Side-chain replacements in a minibinder against the iron donor protein CyaY

Target, CyaY from Bryobacterales: MLTDQEFQQRVDQTLETVFAKLAGASDDYDFDVDMNNGALTVEFEEPRERFVVSPNSPVKQIWVSAHVQSYKFDWKPEADAFVLPDSGQTLEDLMVSAIQKRIPDFHL

Starting binder, 78 residues: NVRVRSIVDVIFSLFDDSEKKEVRDHLNEALSEEGLTESDSVDPRMSRRIVEKFFKKQFGDNKVLQEAITEVVLKRLQ

Co-folded model of the target and the binder:
């Protein structure tokens, strides 16, 4: 069970890493990425669409909204990562697959 | 118009069993504040108002999460 401080540290590290990778890639692909108030957003134009990544601190999860779906990531100590419980996908894995639905040749 | 029960069902689908008591309490508060029960039918403006009120109680000051998940719920009700 993570403490509030441990959760926040792992969220910050996870979001910073994913943000840096997506921001680097956004120069080459038609999307924008932003980090505000601890939440990461990915935006597309035409058709306009927005993905949102935000911590949900009371339940110690990272929540994602993408393609009219919600995803809840739990910290998995043995993976040293936030993962989807059913698949084991990391936040990076999900974000790549979500972006690929809009941009099929997208790669980090 | 949608039944309030449908709104309740979609919201509950987003949360784990361990969270459902807290979710139920916040939903009951939101409905009581609007004078509604689950058997009522509401128009889209009231649907949004109920969902927004619930997520404000549930997610507190995390407005980004409130807005994102509100839109997920409302689109699933269409």
């Amino acid at each position: 069970m993570l403490t509030d401080q441990e959760f926040q540290q792992r969220v910050d590290q996870t979001l910073e890493t994913v943000f840096a990778k997506l921001a680097g890639a956004s120069d080459d692909y038609d999307f924008d990425v932003d980090m505000n108030n601890g939440a990461l957003t990915v935006e597309f134009e035409e058709p306009r669409e927005r993905f949102v990544v935000s911590p949900n601190s009371p339940v110690k999860q990272i929540w994602v909204s993408a393609h009219v779906q919600s995803y809840k990531f739990d910290w998995k100590p043995e993976a040293d990562a936030f993962v989807l419980p059913d698949s084991g996908q990391t936040l990076e894995d999900l974000m790549v697959s979500a972006i690929q639905k809009r941009i099929p040749d997208f790669h980090l | 118009n949608v039944r309030v029960r449908s709104i309740v069902d979609v919201i509950f689908s987003l949360f784990d069993d361990s969270e459902k008591k807290e979710v139920r309490d916040h939903l009951n508060e939101a409905l009581s504040e609007e004078g509604l029960t689950e058997s009522d039918s509401v128009d889209p403006r009231m649907s949004r108002r109920i969902v927004e009120k619930f997520f404000k109680k549930q997610f507190g000051d995390n407005k980004v999460l409130q807005e994102a998940i509100t839109e997920v719920v409302l689109k699933r009700l269409q």

The site lies mainly on the target's β-strands. Binder residues Phe15, Phe59, Leu65 and Ile69 gather around target Trp63, while Val64, Ala68, Val72 and Lys75 of binder helix 4 cover target Ala39, Val52 and Val68. Target Lys72 forms a backbone hydrogen bond with binder Leu14 and a salt bridge with binder Asp16, and binder Asn62 hydrogen-bonds to target Ser54 and the Pro55 backbone. All structures and binding effects are computed rather than measured, and may be mistaken. Each step modifies the best design so far, called the reference.

1. The replacement evaluated is valine 64 to methionine, and the resulting binder is predicted to bind far more loosely than the starting design. In helix 4, valine rests against target Ala39; with methionine, no reliable bound arrangement emerges. The longer chain may not fit where a compact one does.

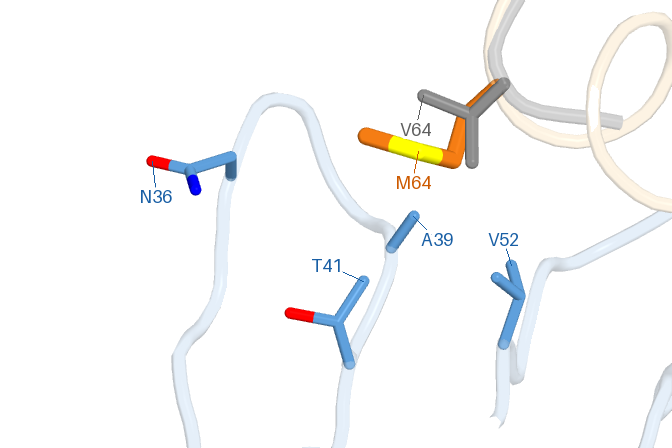
Valine 64 to methionine, with the old side chain gray, the new one orange, and target Asn36, Ala39, Thr41 and Val52 blue. These views use one predicted model apiece and draw its polar contacts as dashes; the text follows the consensus of the predictions, so the two can differ.

2. For isoleucine 69 to glutamate, predicted affinity is far higher than that of the reference. This helix 4 position still lies against target Trp63 and gains a hydrogen bond to target Ser70, although binder Phe59 loses contact with target Asn56. Glutamate plausibly suits this mixed surface, offering methylene groups to the ring and a carboxylate to the serine. The variant becomes the reference.

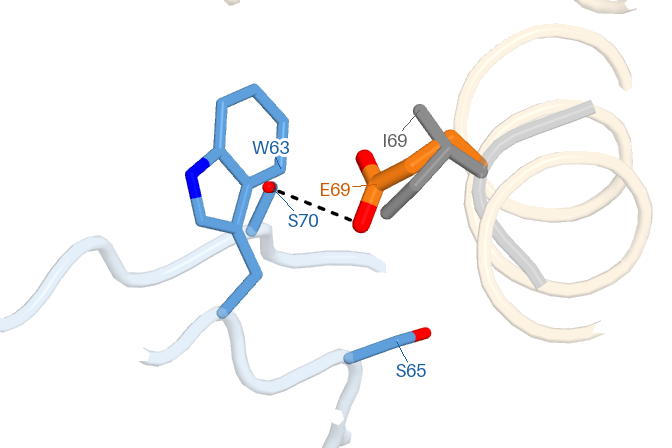
Isoleucine 69 to glutamate, beside target Trp63, Ser65 and Ser70.

3. With leucine 14 to isoleucine introduced, computed affinity rises. This helix 1 residue keeps its backbone hydrogen bond to target Lys72 and now also meets target Trp63, while binder Glu69 gains a hydrogen bond to target Ser65. Branching nearer the backbone may improve the fit beside the ring. Ile14 is carried forward with Glu69.

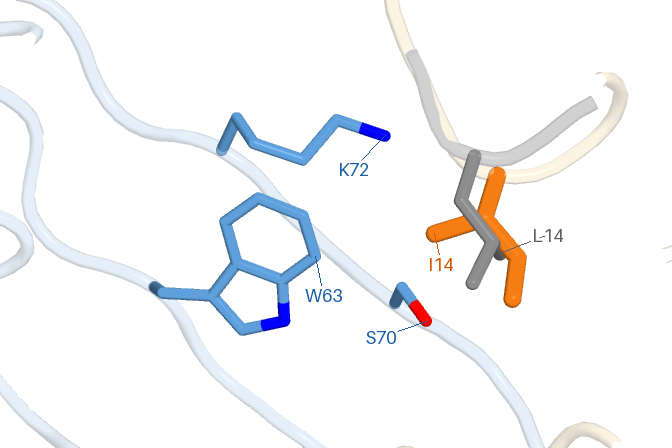
Leucine 14 to isoleucine, beside target Trp63, Ser70 and Lys72.

4. The sequence changing isoleucine 14 to methionine is predicted to bind much more loosely. The backbone bond to target Lys72 survives, but the Trp63 contact disappears, as does the bond between binder Glu69 and target Ser65. Leucine, isoleucine and methionine are all hydrophobic and similar in size, so shape probably distinguishes them here. Ile14 stays.

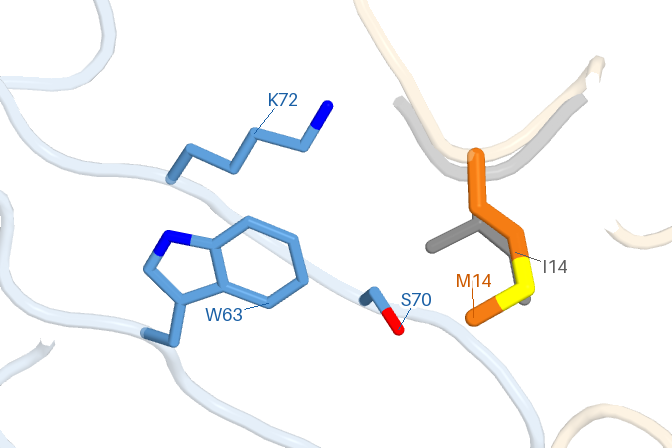
Isoleucine 14 to methionine, with target Trp63, Ser70 and Lys72.

5. On changing phenylalanine 15 to lysine, the interface is expected to become far weaker. Phenylalanine reaches from a binder loop to target Trp63, whereas the lysine variant cannot be placed with confidence. A flexible, charged chain is presumably a poor substitute for contact between aromatic rings, and Phe15 is retained.

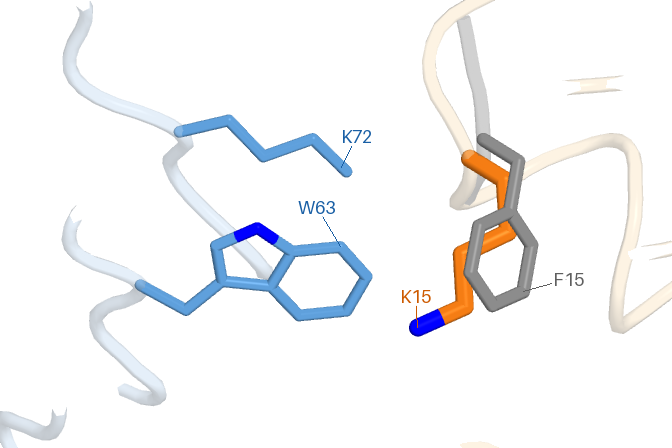
Phenylalanine 15 to lysine, near target Trp63 and Lys72.

6. Glutamate 19 to aspartate is evaluated, and the modelled binder holds about as tightly as the reference. Glutamate in helix 2 only grazes target Val59 and Gln61, and the shorter aspartate makes no consistent contact. Binder Glu69 also loses its bond to target Ser65, suggesting that neither interaction contributes much. The reference is unchanged.

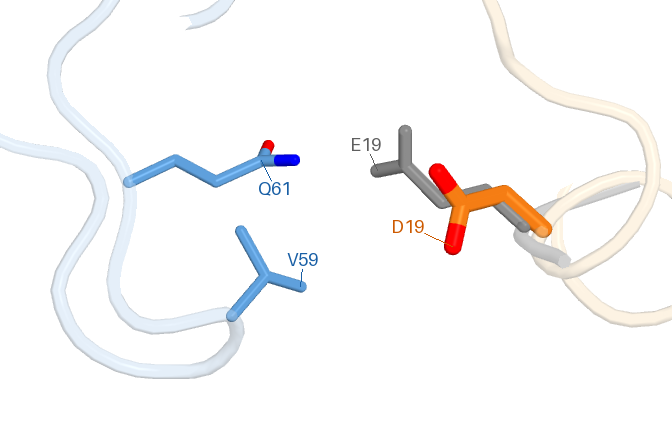
Glutamate 19 to aspartate, near target Val59 and Gln61.

7. For leucine 65 to valine, predicted affinity is far lower. From helix 4, leucine fits against target Ser54, Asn56 and Trp63, which valine scarcely reaches. Binder Asn62 and Glu69 lose their bonds to target Ser54 and Ser65, respectively, and binder Val72 shifts from target Val68 to Gln69. The shorter chain likely leaves a central gap, and Leu65 is kept.

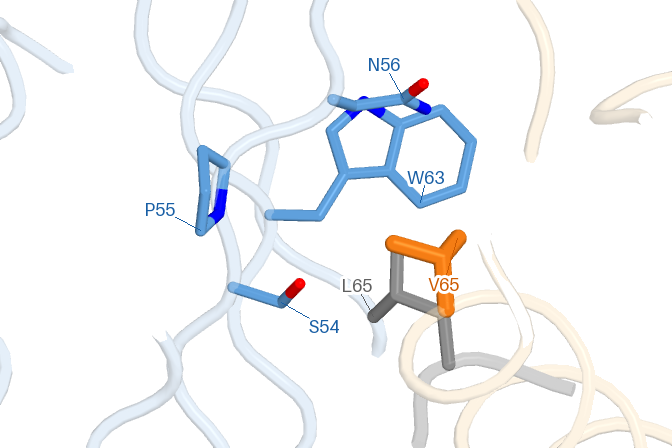
Leucine 65 to valine, with target Ser54, Pro55, Asn56 and Trp63.

8. With lysine 75 to methionine introduced, computed affinity holds roughly steady. Both side chains, late in helix 4, lean on Val68 in a target loop, which suggests that lysine contributes through its hydrocarbon stem more than its charge. The bond from binder Glu69 to target Ser65 again disappears without evident cost. The reference keeps Lys75.

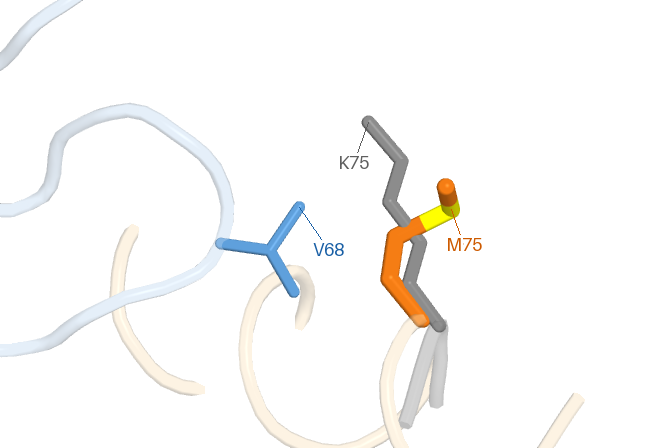
Lysine 75 to methionine, beside target Val68.

9. The sequence changing glutamate 69 to lysine is predicted to bind far more loosely. In the reference, glutamate lies against target Trp63 and hydrogen-bonds to it, Ser65 and Ser70; the variant yields no dependable complex. Lysine reverses the charge and its ammonium group cannot accept hydrogen bonds, a likely mismatch for these partners. Glu69 remains.

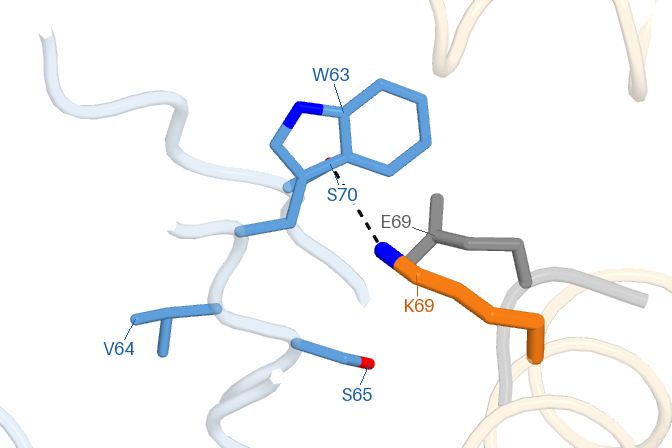
Glutamate 69 to lysine, with target Trp63, Val64, Ser65 and Ser70.

10. On changing arginine 76 to glutamine, the interface is expected to become stronger. This residue near the end of helix 4 keeps its hydrogen bond to the target Val68 backbone but loses one to Gln69. Binder Val72 gains contact with target Gln69, while binder Glu69 loses its bond to target Ser65. The smaller, neutral amide may let the helix settle more snugly despite the lost bonds. Gln76 joins the reference.

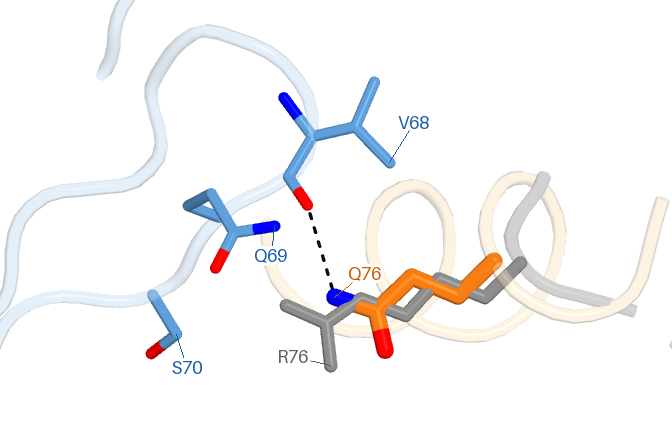
Arginine 76 to glutamine, beside target Val68, Gln69 and Ser70.

11. The replacement evaluated is glutamine 76 to tryptophan, and the result is a looser predicted binder than the reference. The hydrogen bond to the target Val68 backbone persists, but binder Val72 loses contact with both target Val68 and Gln69. The bulky indole may hold this end of the helix away. Gln76 is retained.

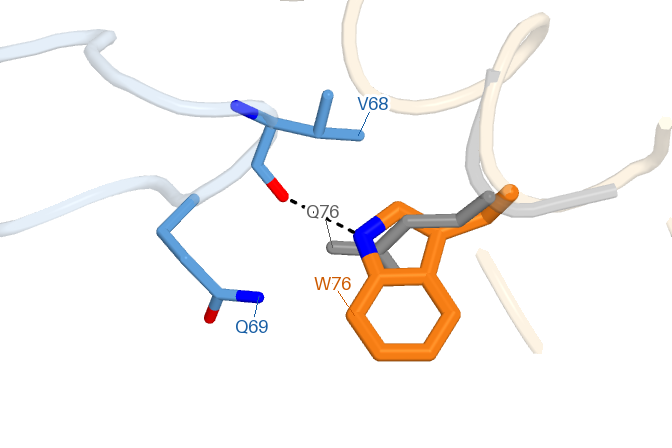
Glutamine 76 to tryptophan, near target Val68 and Gln69.

12. For glutamate 69 to serine, computed affinity is far lower. Serine only brushes target Trp63 and lacks glutamate's hydrogen bond to target Ser70. Polarity alone appears insufficient without the length to cover the ring and reach a partner. The reference stands.

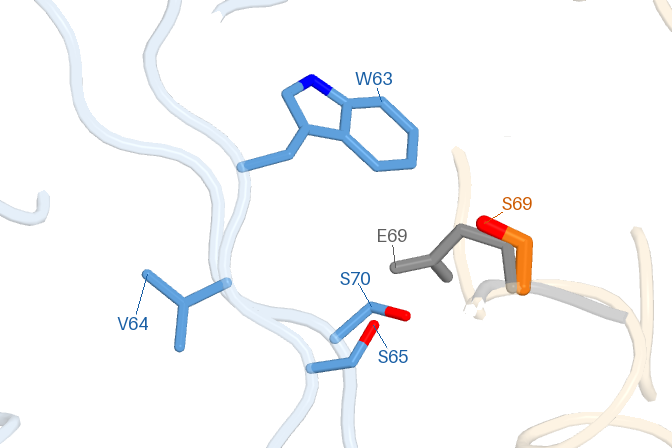
Glutamate 69 to serine, with target Trp63, Val64, Ser65 and Ser70.

13. With glutamate 69 to leucine introduced, predicted affinity falls. Leucine preserves the contact with target Trp63 but cannot hydrogen-bond to target Ser70, much like the original isoleucine. The loss is milder than with serine, consistent with ring contact and the polar bond each contributing. Glu69 is kept.

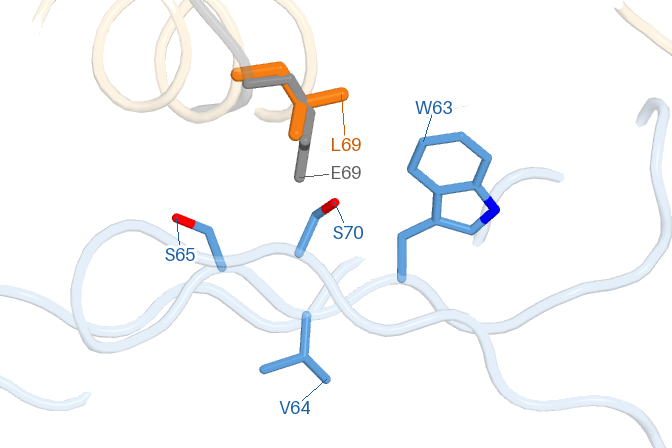
Glutamate 69 to leucine, with target Trp63, Val64, Ser65 and Ser70.

14. The sequence changing leucine 65 to tryptophan binds far more loosely in the prediction. Leucine sits against target Asn56 and Trp63 in the current reference, and no convincing binding mode is found with tryptophan. The large, rigid ring probably exceeds the available space, and the replacement is dropped.

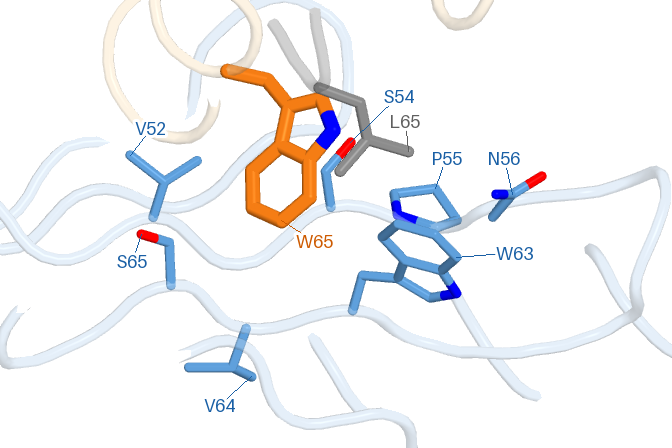
Leucine 65 to tryptophan, amid target residues including Ser54, Asn56 and Trp63.

15. On changing lysine 75 to arginine, the interface is expected to become neither appreciably stronger nor weaker. Arginine contacts target Val68 as lysine and methionine do, supporting the inference that a long aliphatic segment suffices here. Lys75 stays in the reference.

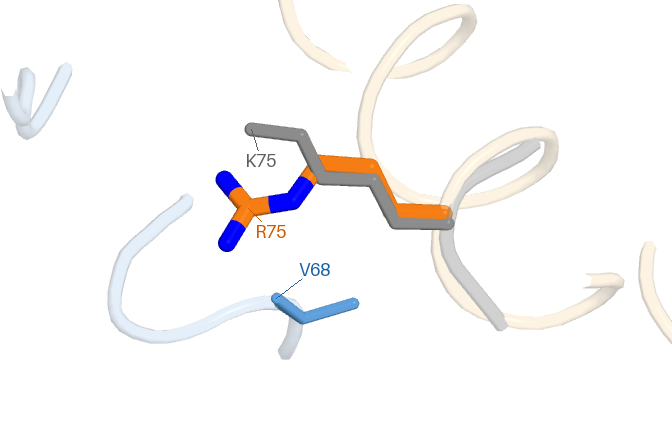
Lysine 75 to arginine, beside target Val68.

16. Leucine 65 to histidine is evaluated, and the resulting binder is predicted to be far looser than the reference. Leucine's fit against target Asn56 and Trp63 gives way to an uncertain placement, so no new contacts explain the result. Histidine is close to leucine in size, but its flat, polar ring likely suits this space poorly. Leu65 is retained.

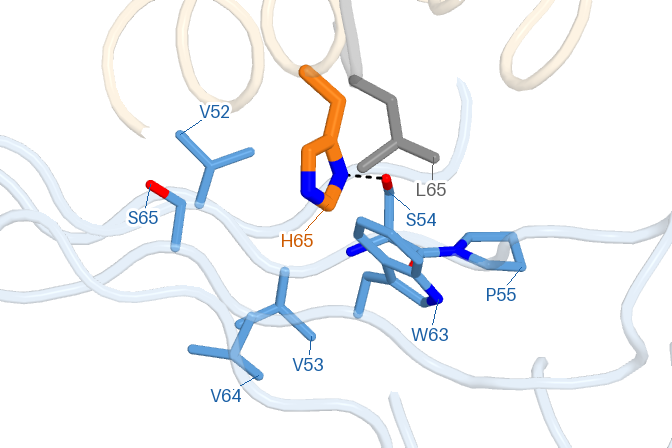
Leucine 65 to histidine, amid target residues including Val52, Ser54 and Trp63.

The best design is the reference from step 10, combining leucine 14 to isoleucine, isoleucine 69 to glutamate and arginine 76 to glutamine. It is predicted to bind far better than the starting design, with a confidently modelled interface.

Final binder: NVRVRSIVDVIFSIFDDSEKKEVRDHLNEALSEEGLTESDSVDPRMSRRIVEKFFKKQFGDNKVLQEAETEVVLKQLQ

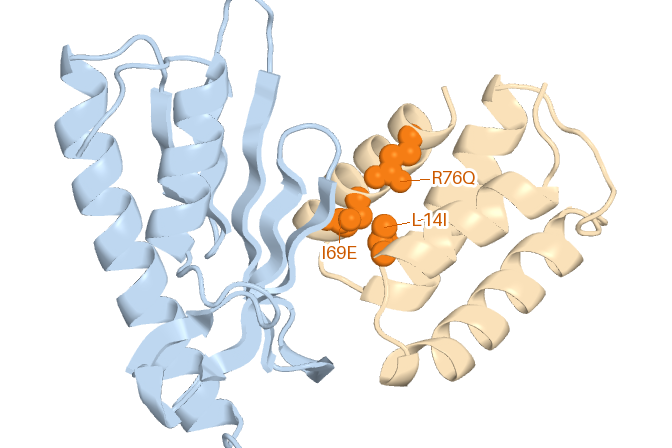
The whole final complex, with the target pale blue, the binder pale orange and the side chains that differ from the start as orange spheres.

The predictions favor a binder that surrounds target Trp63 with closely fitted side chains: aromatic Phe15, medium-sized aliphatic Leu65, and Glu69, which both covers the ring and hydrogen-bonds to target Ser70. At binder position 14 they favor β-branched isoleucine, although its Trp63 contact is absent from the final model and may not fully explain that preference. Elsewhere on binder helix 4, they favor compact valine at 64 against target Ala39, and glutamine at 76, which bonds to the target backbone while binder Val72 meets target Val68 and Gln69. Binder position 75 accepts several long side chains, and position 19 either acidic residue.

The predictions disfavor methionine at binder positions 14 and 64, lysine at 15, smaller or ring-bearing side chains at 65, and tryptophan at 76. At binder position 69, side chains that are short, positively charged or purely hydrophobic are all expected to bind less well than glutamate.